The target is cell division protein ZapC from Proteus mirabilis.

Target sequence: MIIKPDDRWRWYFDDEQQKLMLDLANGMIFRSRFPSKMLSATAHQSSPFTVDDAALYYGYDEQIRQIDMPSESRAELALNALIAHRFLKPLMPKSWYFEVSHSSTRPYLAQVVETALKDSNEKVLFLVAEVGEQACLCLLAQPQLALFDRTLTFCDPLKIMNDRLSEYHKQSEPRSFLYEKVI

Starting minibinder: MTEKFIEIAVEYLNSFHEGFDEEKSKFYEEGNYLVVELEDGKKIYFEIEGDKLIYDSFFNKKLQ

Here is the predicted structure of the unmutated complex.
């Protein structure tokens, strides 16, 4: 199903729940996952869901279709990428987990990218939510990632230097999102 | 109110959940949630807040 954003959709911050919310104007509310301390001041003000928001969402959704995942997970990743792009505070790069890439191409907005973990050489998928000059804000585009000092889960943000990112090639069969139920 | 909540949930699932079939799904309240049990037995939880539903995909993944 393709989401058709509505000009009645609104962002707002719920002080009781300490969460950024998206009011879908028909009685349904989407609650975002980011802790309030990661959100910029603009997240605390009510604002409309704009045409630019819709364009970003469609751009993320189009690229995410390269990854084999359920439609609800695709929507979740696209919405969280939009939220990260618009409302997340700047992050410091944390690229020491990943090998330097030999790719010569620049990353682009909404791109699905691969990284390789140091030591294991495990391939890890990310979605580029925001492009910077030397680093990208990325969201984890697979169910889980175990790092040496912490575990990331689907949609967790990480800022990664561009020289760690490479093009995703569907022939490299990412791990199926649905084969193993995530706890 | 339950019938209204079912309407809201169905509209959401038709937009976001490919393969959702309202006719083959079960709808019931459990605690403070509207629960939608899909054909394959998977459950989707919508939190009831006043006259609205809240969907949280992270919460739903944890419950599975």
């Amino acid at each position: 199903m393709i989401i058709k954003p509505d000009d009645r959709w609104r962002w707002y911050f719920d002080d009781e729940q300490q969460k950024l919310m998206l009011d879908l104007a028909n009685g349904m509310i989407f609650r975002s996952r980011f802790p309030s301390k990661m959100l910029s001041a603009t997240a605390h003000q009510s604002s409309p869901f704009t045409v630019d928001d819709a364009a970003l969402y469609y751009g993320y959704d189009e690229q995410i279709r390269q990854i084999d995942m359920p439609s609800e997970s695709r929507a979740e990743l696209a919405l969280n990428a939009l939220i990260a792009h618009r409302f997340l505070k700047p992050l410091m790069p944390k690229s020491w987990y990943f090998e330097v890439s030999h790719s010569s191409t620049r990353p682009y907005l909404a791109q699905v990218v691969e990284t390789a973990l140091k030591d294991s050489n495990e391939k890890v998928l990310f979605l580029v939510a925001e492009v910077g000059e030397q680093a990208c804000l990325c969201l984890l585009a697979q169910p889980q990632l175990a790092l040496f000092d912490r575990t990331l889960t689907f949609c967790d943000p990480l800022k990664i230097m561009n020289d760690r990112l490479s093009e995703y090639h569907k022939q490299s069969e990412p791990r199926s999102f649905l084969y193993e139920k995530v706890i | 109110m339950t019938e209204k909540f079912i309407e809201i949930a169905v509209e959401y699932l038709n937009s976001f959940h490919e393969g959702f079939d309202e006719e083959k799904s079960k709808f019931y309240e459990e605690g403070n949630y509207l629960v939608v049990e899909l054909e394959d037995g998977k459950k989707i939880y919508f939190e009831i807040e006043g006259d609205k539903l809240i969907y949280d995909s992270f919460f739903n993944k944890k419950l599975q």

Every structure and outcome here is a computed prediction, untested by experiment.

## Design 1

The starting binder, our first reference, receives lysine in place of Phe16 and serine in place of Leu53. Phe16, in the first helix, touches ZapC's Ile3 and Ala75; Leu53, in the fourth strand, pairs with a target strand and rests against its Met28. Predicted binding versus the reference: far weaker, so both mutations are dropped. No reliable bound arrangement emerges, possibly because hydrophobic contact is lost.

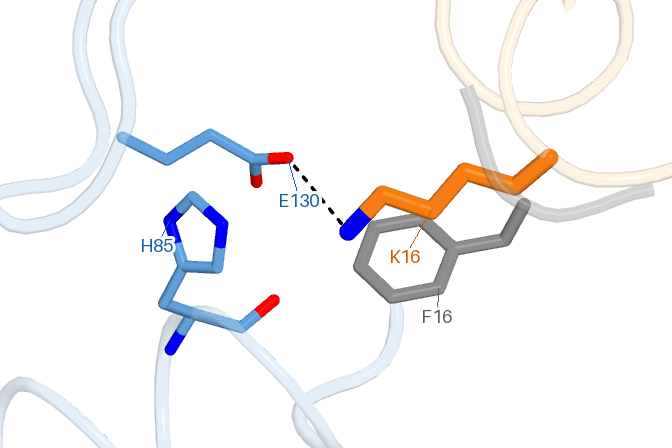
Lysine in place of Phe16 (old side chain gray, new orange), with the old binder laid onto the new pose and ZapC's His85 and Glu130 in blue. Dashes in these pictures mark polar contacts in a single prediction; the description keeps to bonds found in a majority of the models.

## Design 2

Next come glutamate in place of Asp56, a loop residue salt-bridged to ZapC's Arg31, and serine in place of Lys61, which reaches from the second helix to ZapC's Ser73, Glu76 and Phe154. The pair leaves predicted binding essentially unchanged and is not kept. Glu56 bridges to both Lys19 and Arg31 of the target, perhaps offsetting Ser61's lack of lasting contacts.

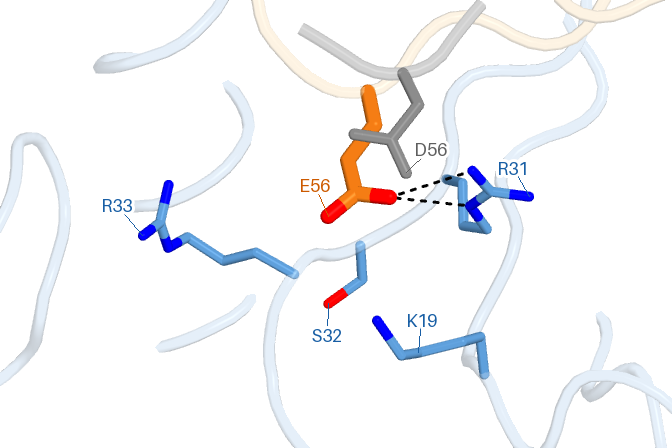
Glutamate in place of Asp56, with ZapC's Lys19 and Arg31.

## Design 3

The first helix takes isoleucine in place of Ser15, which grazes ZapC's N-terminus, and leucine in place of Phe16, which lies against ZapC's Ile3 and Ala75. For predicted binding, this is neutral, and the reference stays. Both new residues touch the target's Ile3, and Leu16 still reaches its Ala75, suggesting that an aromatic ring is dispensable here.

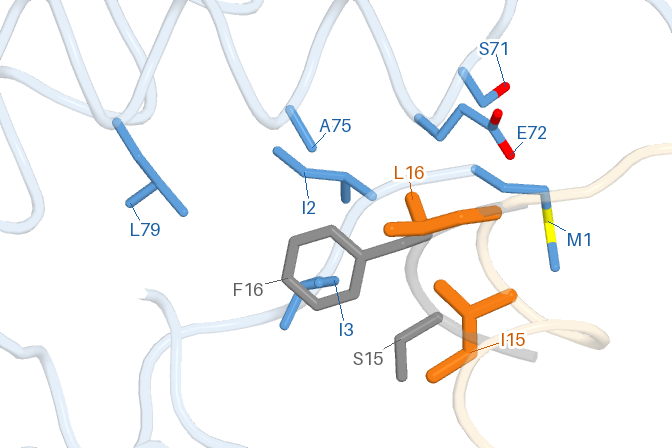
Leucine in place of Phe16 and isoleucine in place of Ser15, with ZapC's Ile3, Glu72 and Ala75.

## Design 4

This design has glutamine in place of Ile8, which contacts ZapC's Gly27 and Met28, and lysine in place of Asn14, which brushes ZapC's Met1. Carrying these first-helix mutations, the binder is expected to attach far less firmly, so neither is kept. Gln8 hydrogen-bonds to the backbone of ZapC's Asn26 but loses Met28, while Lys14 meets ZapC's Met1. Either lost hydrophobic contact or positive charge near the target's N-terminus could be responsible.

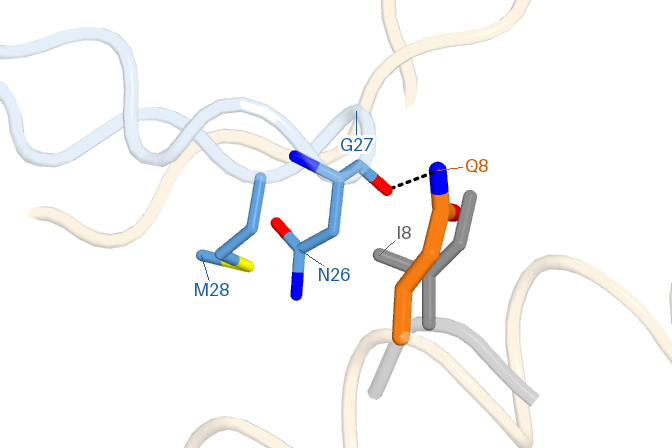
Glutamine in place of Ile8, with ZapC's Asn26, Gly27 and Met28.

## Design 5

Now consider leucine in place of Asn14, at the fringe of ZapC's Met1, and arginine in place of Lys61, the partner of ZapC's Ser73, Glu76 and Phe154. Predicted binding versus the reference: stronger, making this the new reference. Arg61 retains the target's Glu76 and Phe154 and hydrogen-bonds to Thr153 instead of Ser73, despite nearing the like charge of ZapC's Arg33. Its broad guanidinium group may suit this patch, though Leu14, still peripheral, could help by favoring the helix.

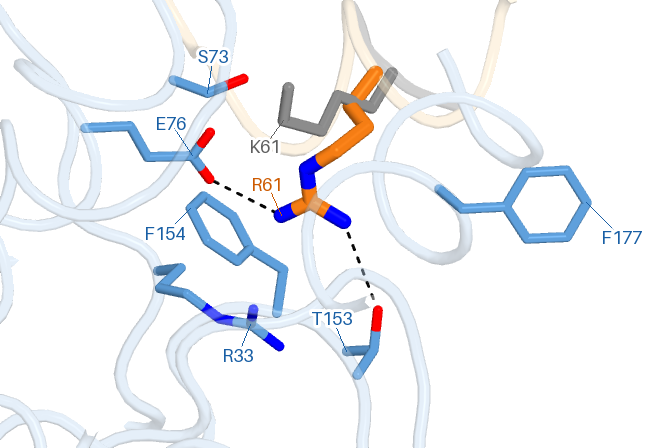
Arginine in place of Lys61, with ZapC's Arg33, Glu76, Thr153 and Phe154.

## Design 6

The binder takes aspartate in place of Glu11, hydrogen-bonded from the first helix to ZapC's Asn26, and arginine in place of Lys52, salt-bridged from the fourth strand to ZapC's Asp23. This leaves modelled binding about the same, and the reference stands. The shorter Asp11 loses its hydrogen bond, while Arg52 preserves the salt bridge, so either positive side chain appears to serve.

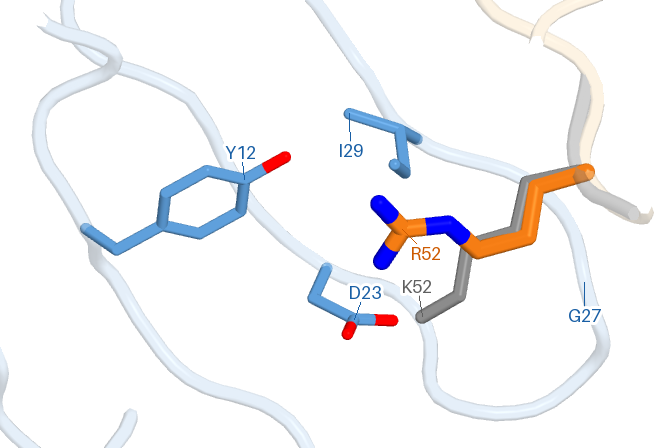
Arginine in place of Lys52, with ZapC's Asp23, Gly27 and Ile29.

## Design 7

The mutations are phenylalanine in place of Tyr55, which pairs with ZapC's strand and touches its Phe30, and lysine in place of Arg61, which engages ZapC's Glu76, Thr153 and Phe154. As far as predicted binding goes, they are detrimental and are discarded. Phe55 keeps the same contacts, while Lys61 trades the target's Thr153 for Ser73. That fits an advantage for arginine, although the missing tyrosine hydroxyl may also matter.

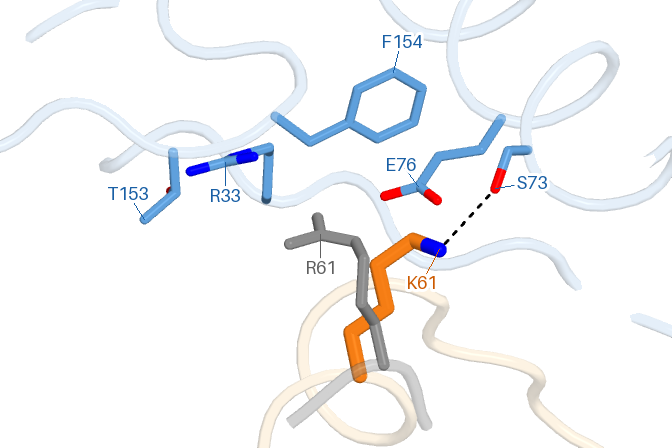
Lysine in place of Arg61, with ZapC's Ser73, Glu76 and Thr153.

## Design 8

Here we have histidine in place of Phe16, beside ZapC's Ile3 and Ala75, and tryptophan in place of Leu53, against ZapC's Met28. With both, the binder is predicted to attach far less firmly, and the reference remains. No dependable placement is found, leaving no contacts to inspect. Tryptophan's bulk might disrupt the strand pairing.

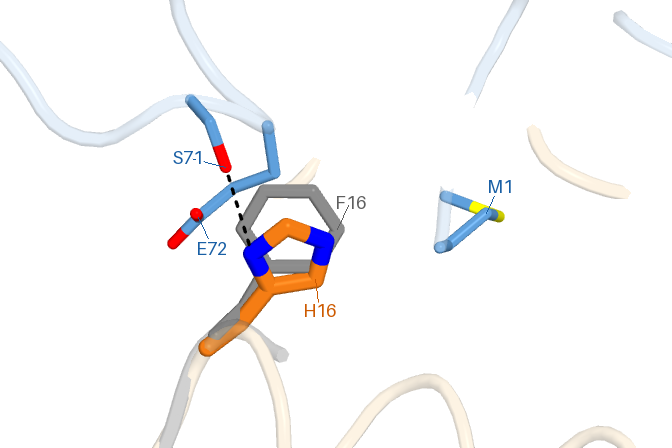
Histidine in place of Phe16, with the old binder laid onto the new pose and ZapC's Met1, Ser71 and Glu72.

## Design 9

This design puts phenylalanine in place of His17, a loop residue hydrogen-bonded to ZapC's Glu72, and valine in place of Ile44, a third-strand residue without lasting target contact. Computed binding versus the reference: stronger, so both are carried forward. Phe17 lies against the target's Glu72, plausibly covering the nonpolar stretch of its side chain. Val44 remains out of contact, but could contribute through the fold.

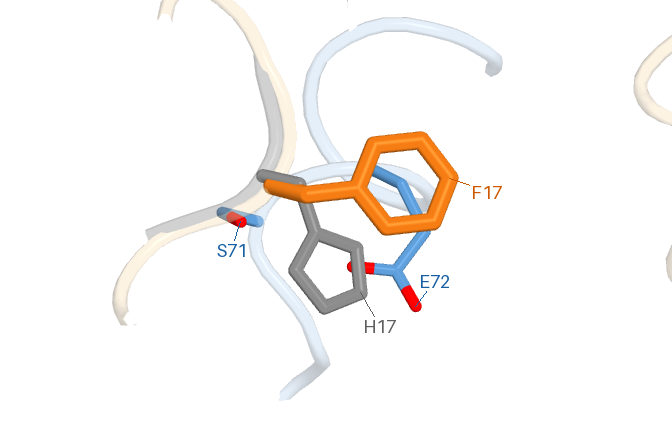
Phenylalanine in place of His17, with ZapC's Ser71 and Glu72.

## Design 10

Next are aspartate in place of Glu18, a loop residue engaging ZapC's Ser71 and Arg74, and proline in place of Ser57, hydrogen-bonded to ZapC's Glu76. The pair slightly strengthens predicted binding and joins the reference. Asp18 keeps the target's Ser71 but loses the Arg74 salt bridge, while Pro57 nestles against ZapC's Phe30 and Glu76. Proline often suits the start of a helix, so rigidity and nonpolar contact may outweigh the lost polar bonds.

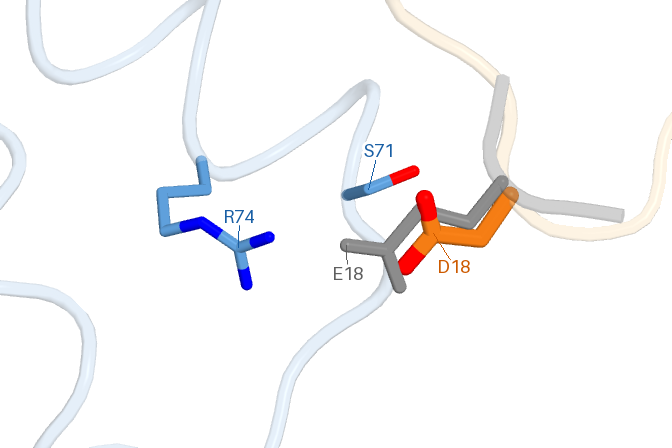
Aspartate in place of Glu18, with ZapC's Ser71 and Arg74.

## Design 11

The binder receives phenylalanine in place of Tyr33, off the interface in the second strand, and leucine in place of Phe58, which leans on ZapC's Arg33. For modelled binding, these are neutral, and neither is kept. Phe33 stays uninvolved and Leu58 meets the same arginine, suggesting that a smaller hydrophobic group suffices.

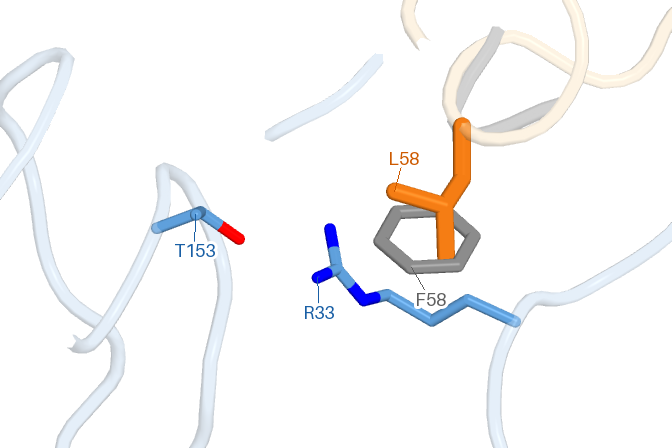
Leucine in place of Phe58, with ZapC's Arg33 and Thr153.

## Design 12

Now come methionine in place of Tyr12, which spans ZapC's Ile3, Leu24 and Met28 from the first helix, and aspartate in place of Phe59, which skims ZapC's Arg31. Carrying them, the binder is expected to attach about as firmly, so the reference stays. Met12 retains only the target's Met28, and Asp59 remains marginal. A new salt bridge from the binder's Asp18 to ZapC's Arg74 may compensate.

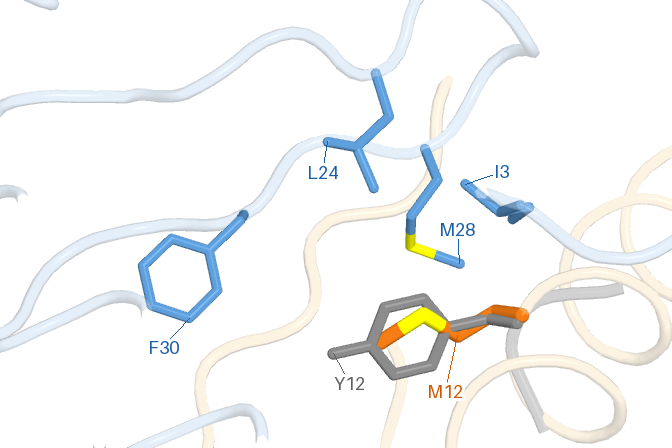
Methionine in place of Tyr12, with ZapC's Ile3, Leu24 and Met28.

## Design 13

This design has serine in place of Asp18, next to ZapC's Ser71, and lysine in place of Pro57, against ZapC's Phe30 and Glu76. Predicted binding versus the reference: far weaker, and both are dropped. Ser18 keeps the backbone hydrogen bond to the target's Ser71. Lys57 gains salt bridges to ZapC's Glu76 and Glu180 but leaves its Phe30, so the new charge pairs may not repay the loss of proline's fit and rigidity.

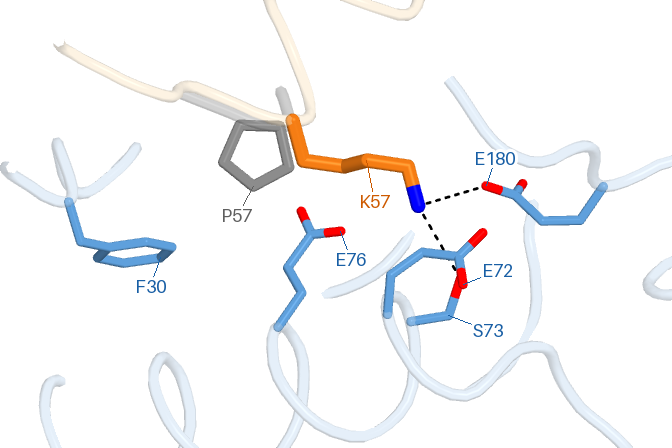
Lysine in place of Pro57, with ZapC's Phe30, Glu76 and Glu180.

## Design 14

The mutations are histidine in place of Phe16, which touches ZapC's Ile3 and Ala75, and glutamate in place of Asp18, beside ZapC's Ser71. They leave predicted binding roughly unchanged and are not adopted. His16 contacts the target's Ile2 and Ile3, and both positions keep their backbone hydrogen bonds. Tolerance of histidine here points to tryptophan as the likelier problem in design 8.

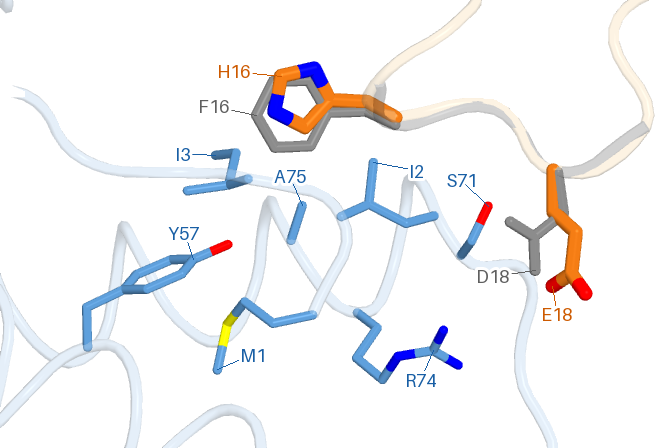
Histidine in place of Phe16 and glutamate in place of Asp18, with ZapC's Ile2, Ile3 and Ser71.

## Design 15

Consider lysine in place of Leu14, which grazes ZapC's Ile2, and tyrosine in place of Phe17, which covers ZapC's Glu72. As far as computed binding goes, the pair is detrimental, and the reference holds. Tyr17 keeps its partner and Lys14 hardly reaches the target, but the binder's Glu11 and Tyr12 lose ZapC's Ile3. Lys14 also appears in design 4, making it a suspect, though it is never tested alone.

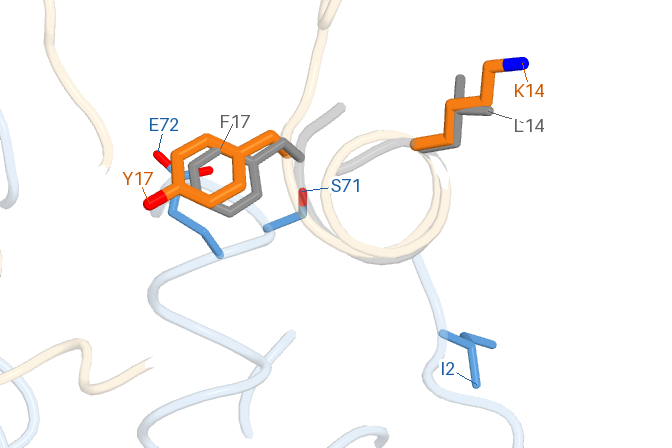
Tyrosine in place of Phe17 and lysine in place of Leu14, with ZapC's Ile2, Ser71 and Glu72.

## Design 16

The first helix takes isoleucine in place of Tyr12 and leucine in place of Phe16, residues that together cover ZapC's Ile3, Leu24, Met28 and Ala75. With these, the binder is predicted to attach slightly less firmly, so neither is kept. Of those target residues, Ile12 reaches only Met28 and Leu16 only Ile3. Shrinking both aromatics probably thins the hydrophobic contact.

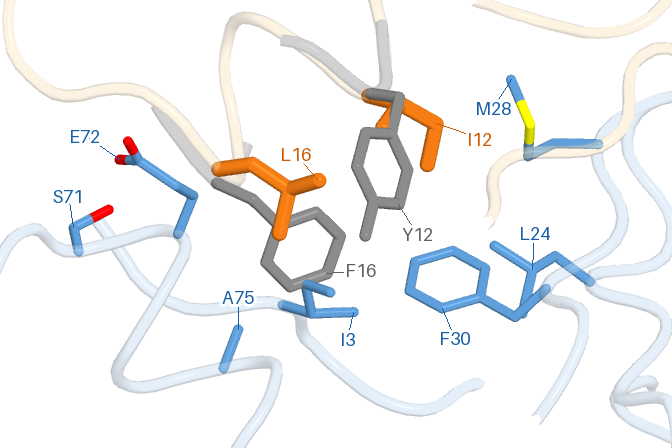
Leucine in place of Phe16 and isoleucine in place of Tyr12, with ZapC's Ile3, Leu24, Met28 and Ala75.

## Design 17

Here the binder has asparagine in place of Ser15, hydrogen-bonded to the backbone of ZapC's Ile3, and tyrosine in place of Asp18, next to ZapC's Ser71. Modelled binding versus the reference: equivalent, so nothing is carried forward. Asn15 touches the target's Met1 instead. Tyr18 keeps the backbone hydrogen bond to ZapC's Ser71, which may explain why such different side chains are accepted there.

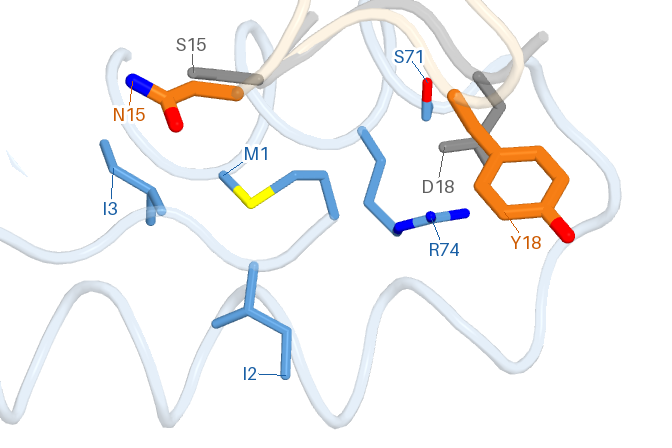
Asparagine in place of Ser15 and tyrosine in place of Asp18, with ZapC's Met1, Ile3 and Ser71.

## Design 18

This design puts asparagine in place of Ile8, against ZapC's Gly27 and Met28, and leucine in place of Glu11, which engages ZapC's Ile3 and Asn26. The pair leaves predicted binding much the same, and the reference stays. Asn8 loses the target's Met28, while Leu11 touches its Met1 and Ile3, perhaps replacing one hydrophobic contact with another.

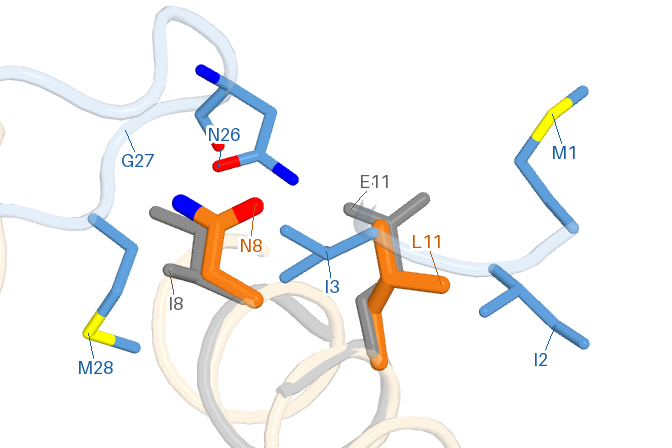
Leucine in place of Glu11 and asparagine in place of Ile8, with ZapC's Met1, Ile3, Gly27 and Met28.

## What ZapC asks of a binder

Design 10 is the best overall, with far stronger predicted binding than the start. It carries Leu14, Phe17, Asp18, Val44, Pro57 and Arg61, which arrive in pairs, so their individual contributions are unresolved.

Final sequence: MTEKFIEIAVEYLLSFFDGFDEEKSKFYEEGNYLVVELEDGKKVYFEIEGDKLIYDPFFNRKLQ

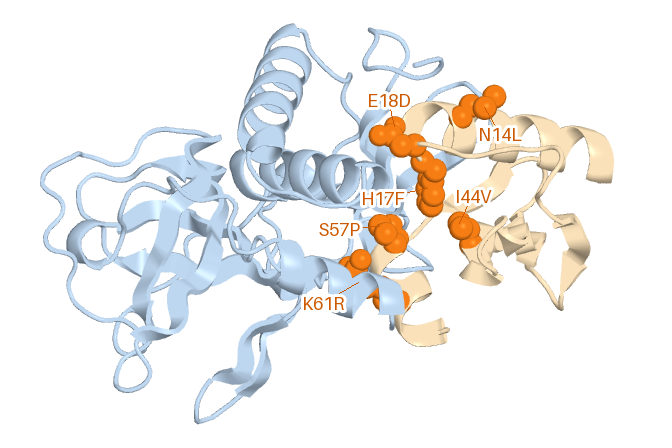
The final complex, with ZapC pale blue, the binder pale orange and side chains that differ from the start as orange spheres.

The predictions favor a binder whose Leu53 and Tyr55 pair backbones with ZapC's Gly27, Ile29 and Arg31. That binder strand is flanked by a positive residue at position 52 for the target's Asp23 and an acidic one at 56 for its Arg31. The binder's Ile8, Tyr12 and Phe16 cover the hydrophobic patch around ZapC's Ile3 and Met28. Each can be replaced in some combinations, but exchanging both aromatics for aliphatic residues is slightly disfavored.

Along ZapC's helix, the predictions favor phenylalanine at binder position 17 against Glu72, with proline at 57 and arginine at 61 around Glu76. Binder positions 15 and 18 appear permissive, and 58 accepts leucine as well as phenylalanine.

The predictions disfavor designs with serine or tryptophan at binder position 53, or lysine at 14 or 57, though each is seen only alongside a second mutation. Overall, they reward preserved strand pairing and close nonpolar contact more consistently than added salt bridges.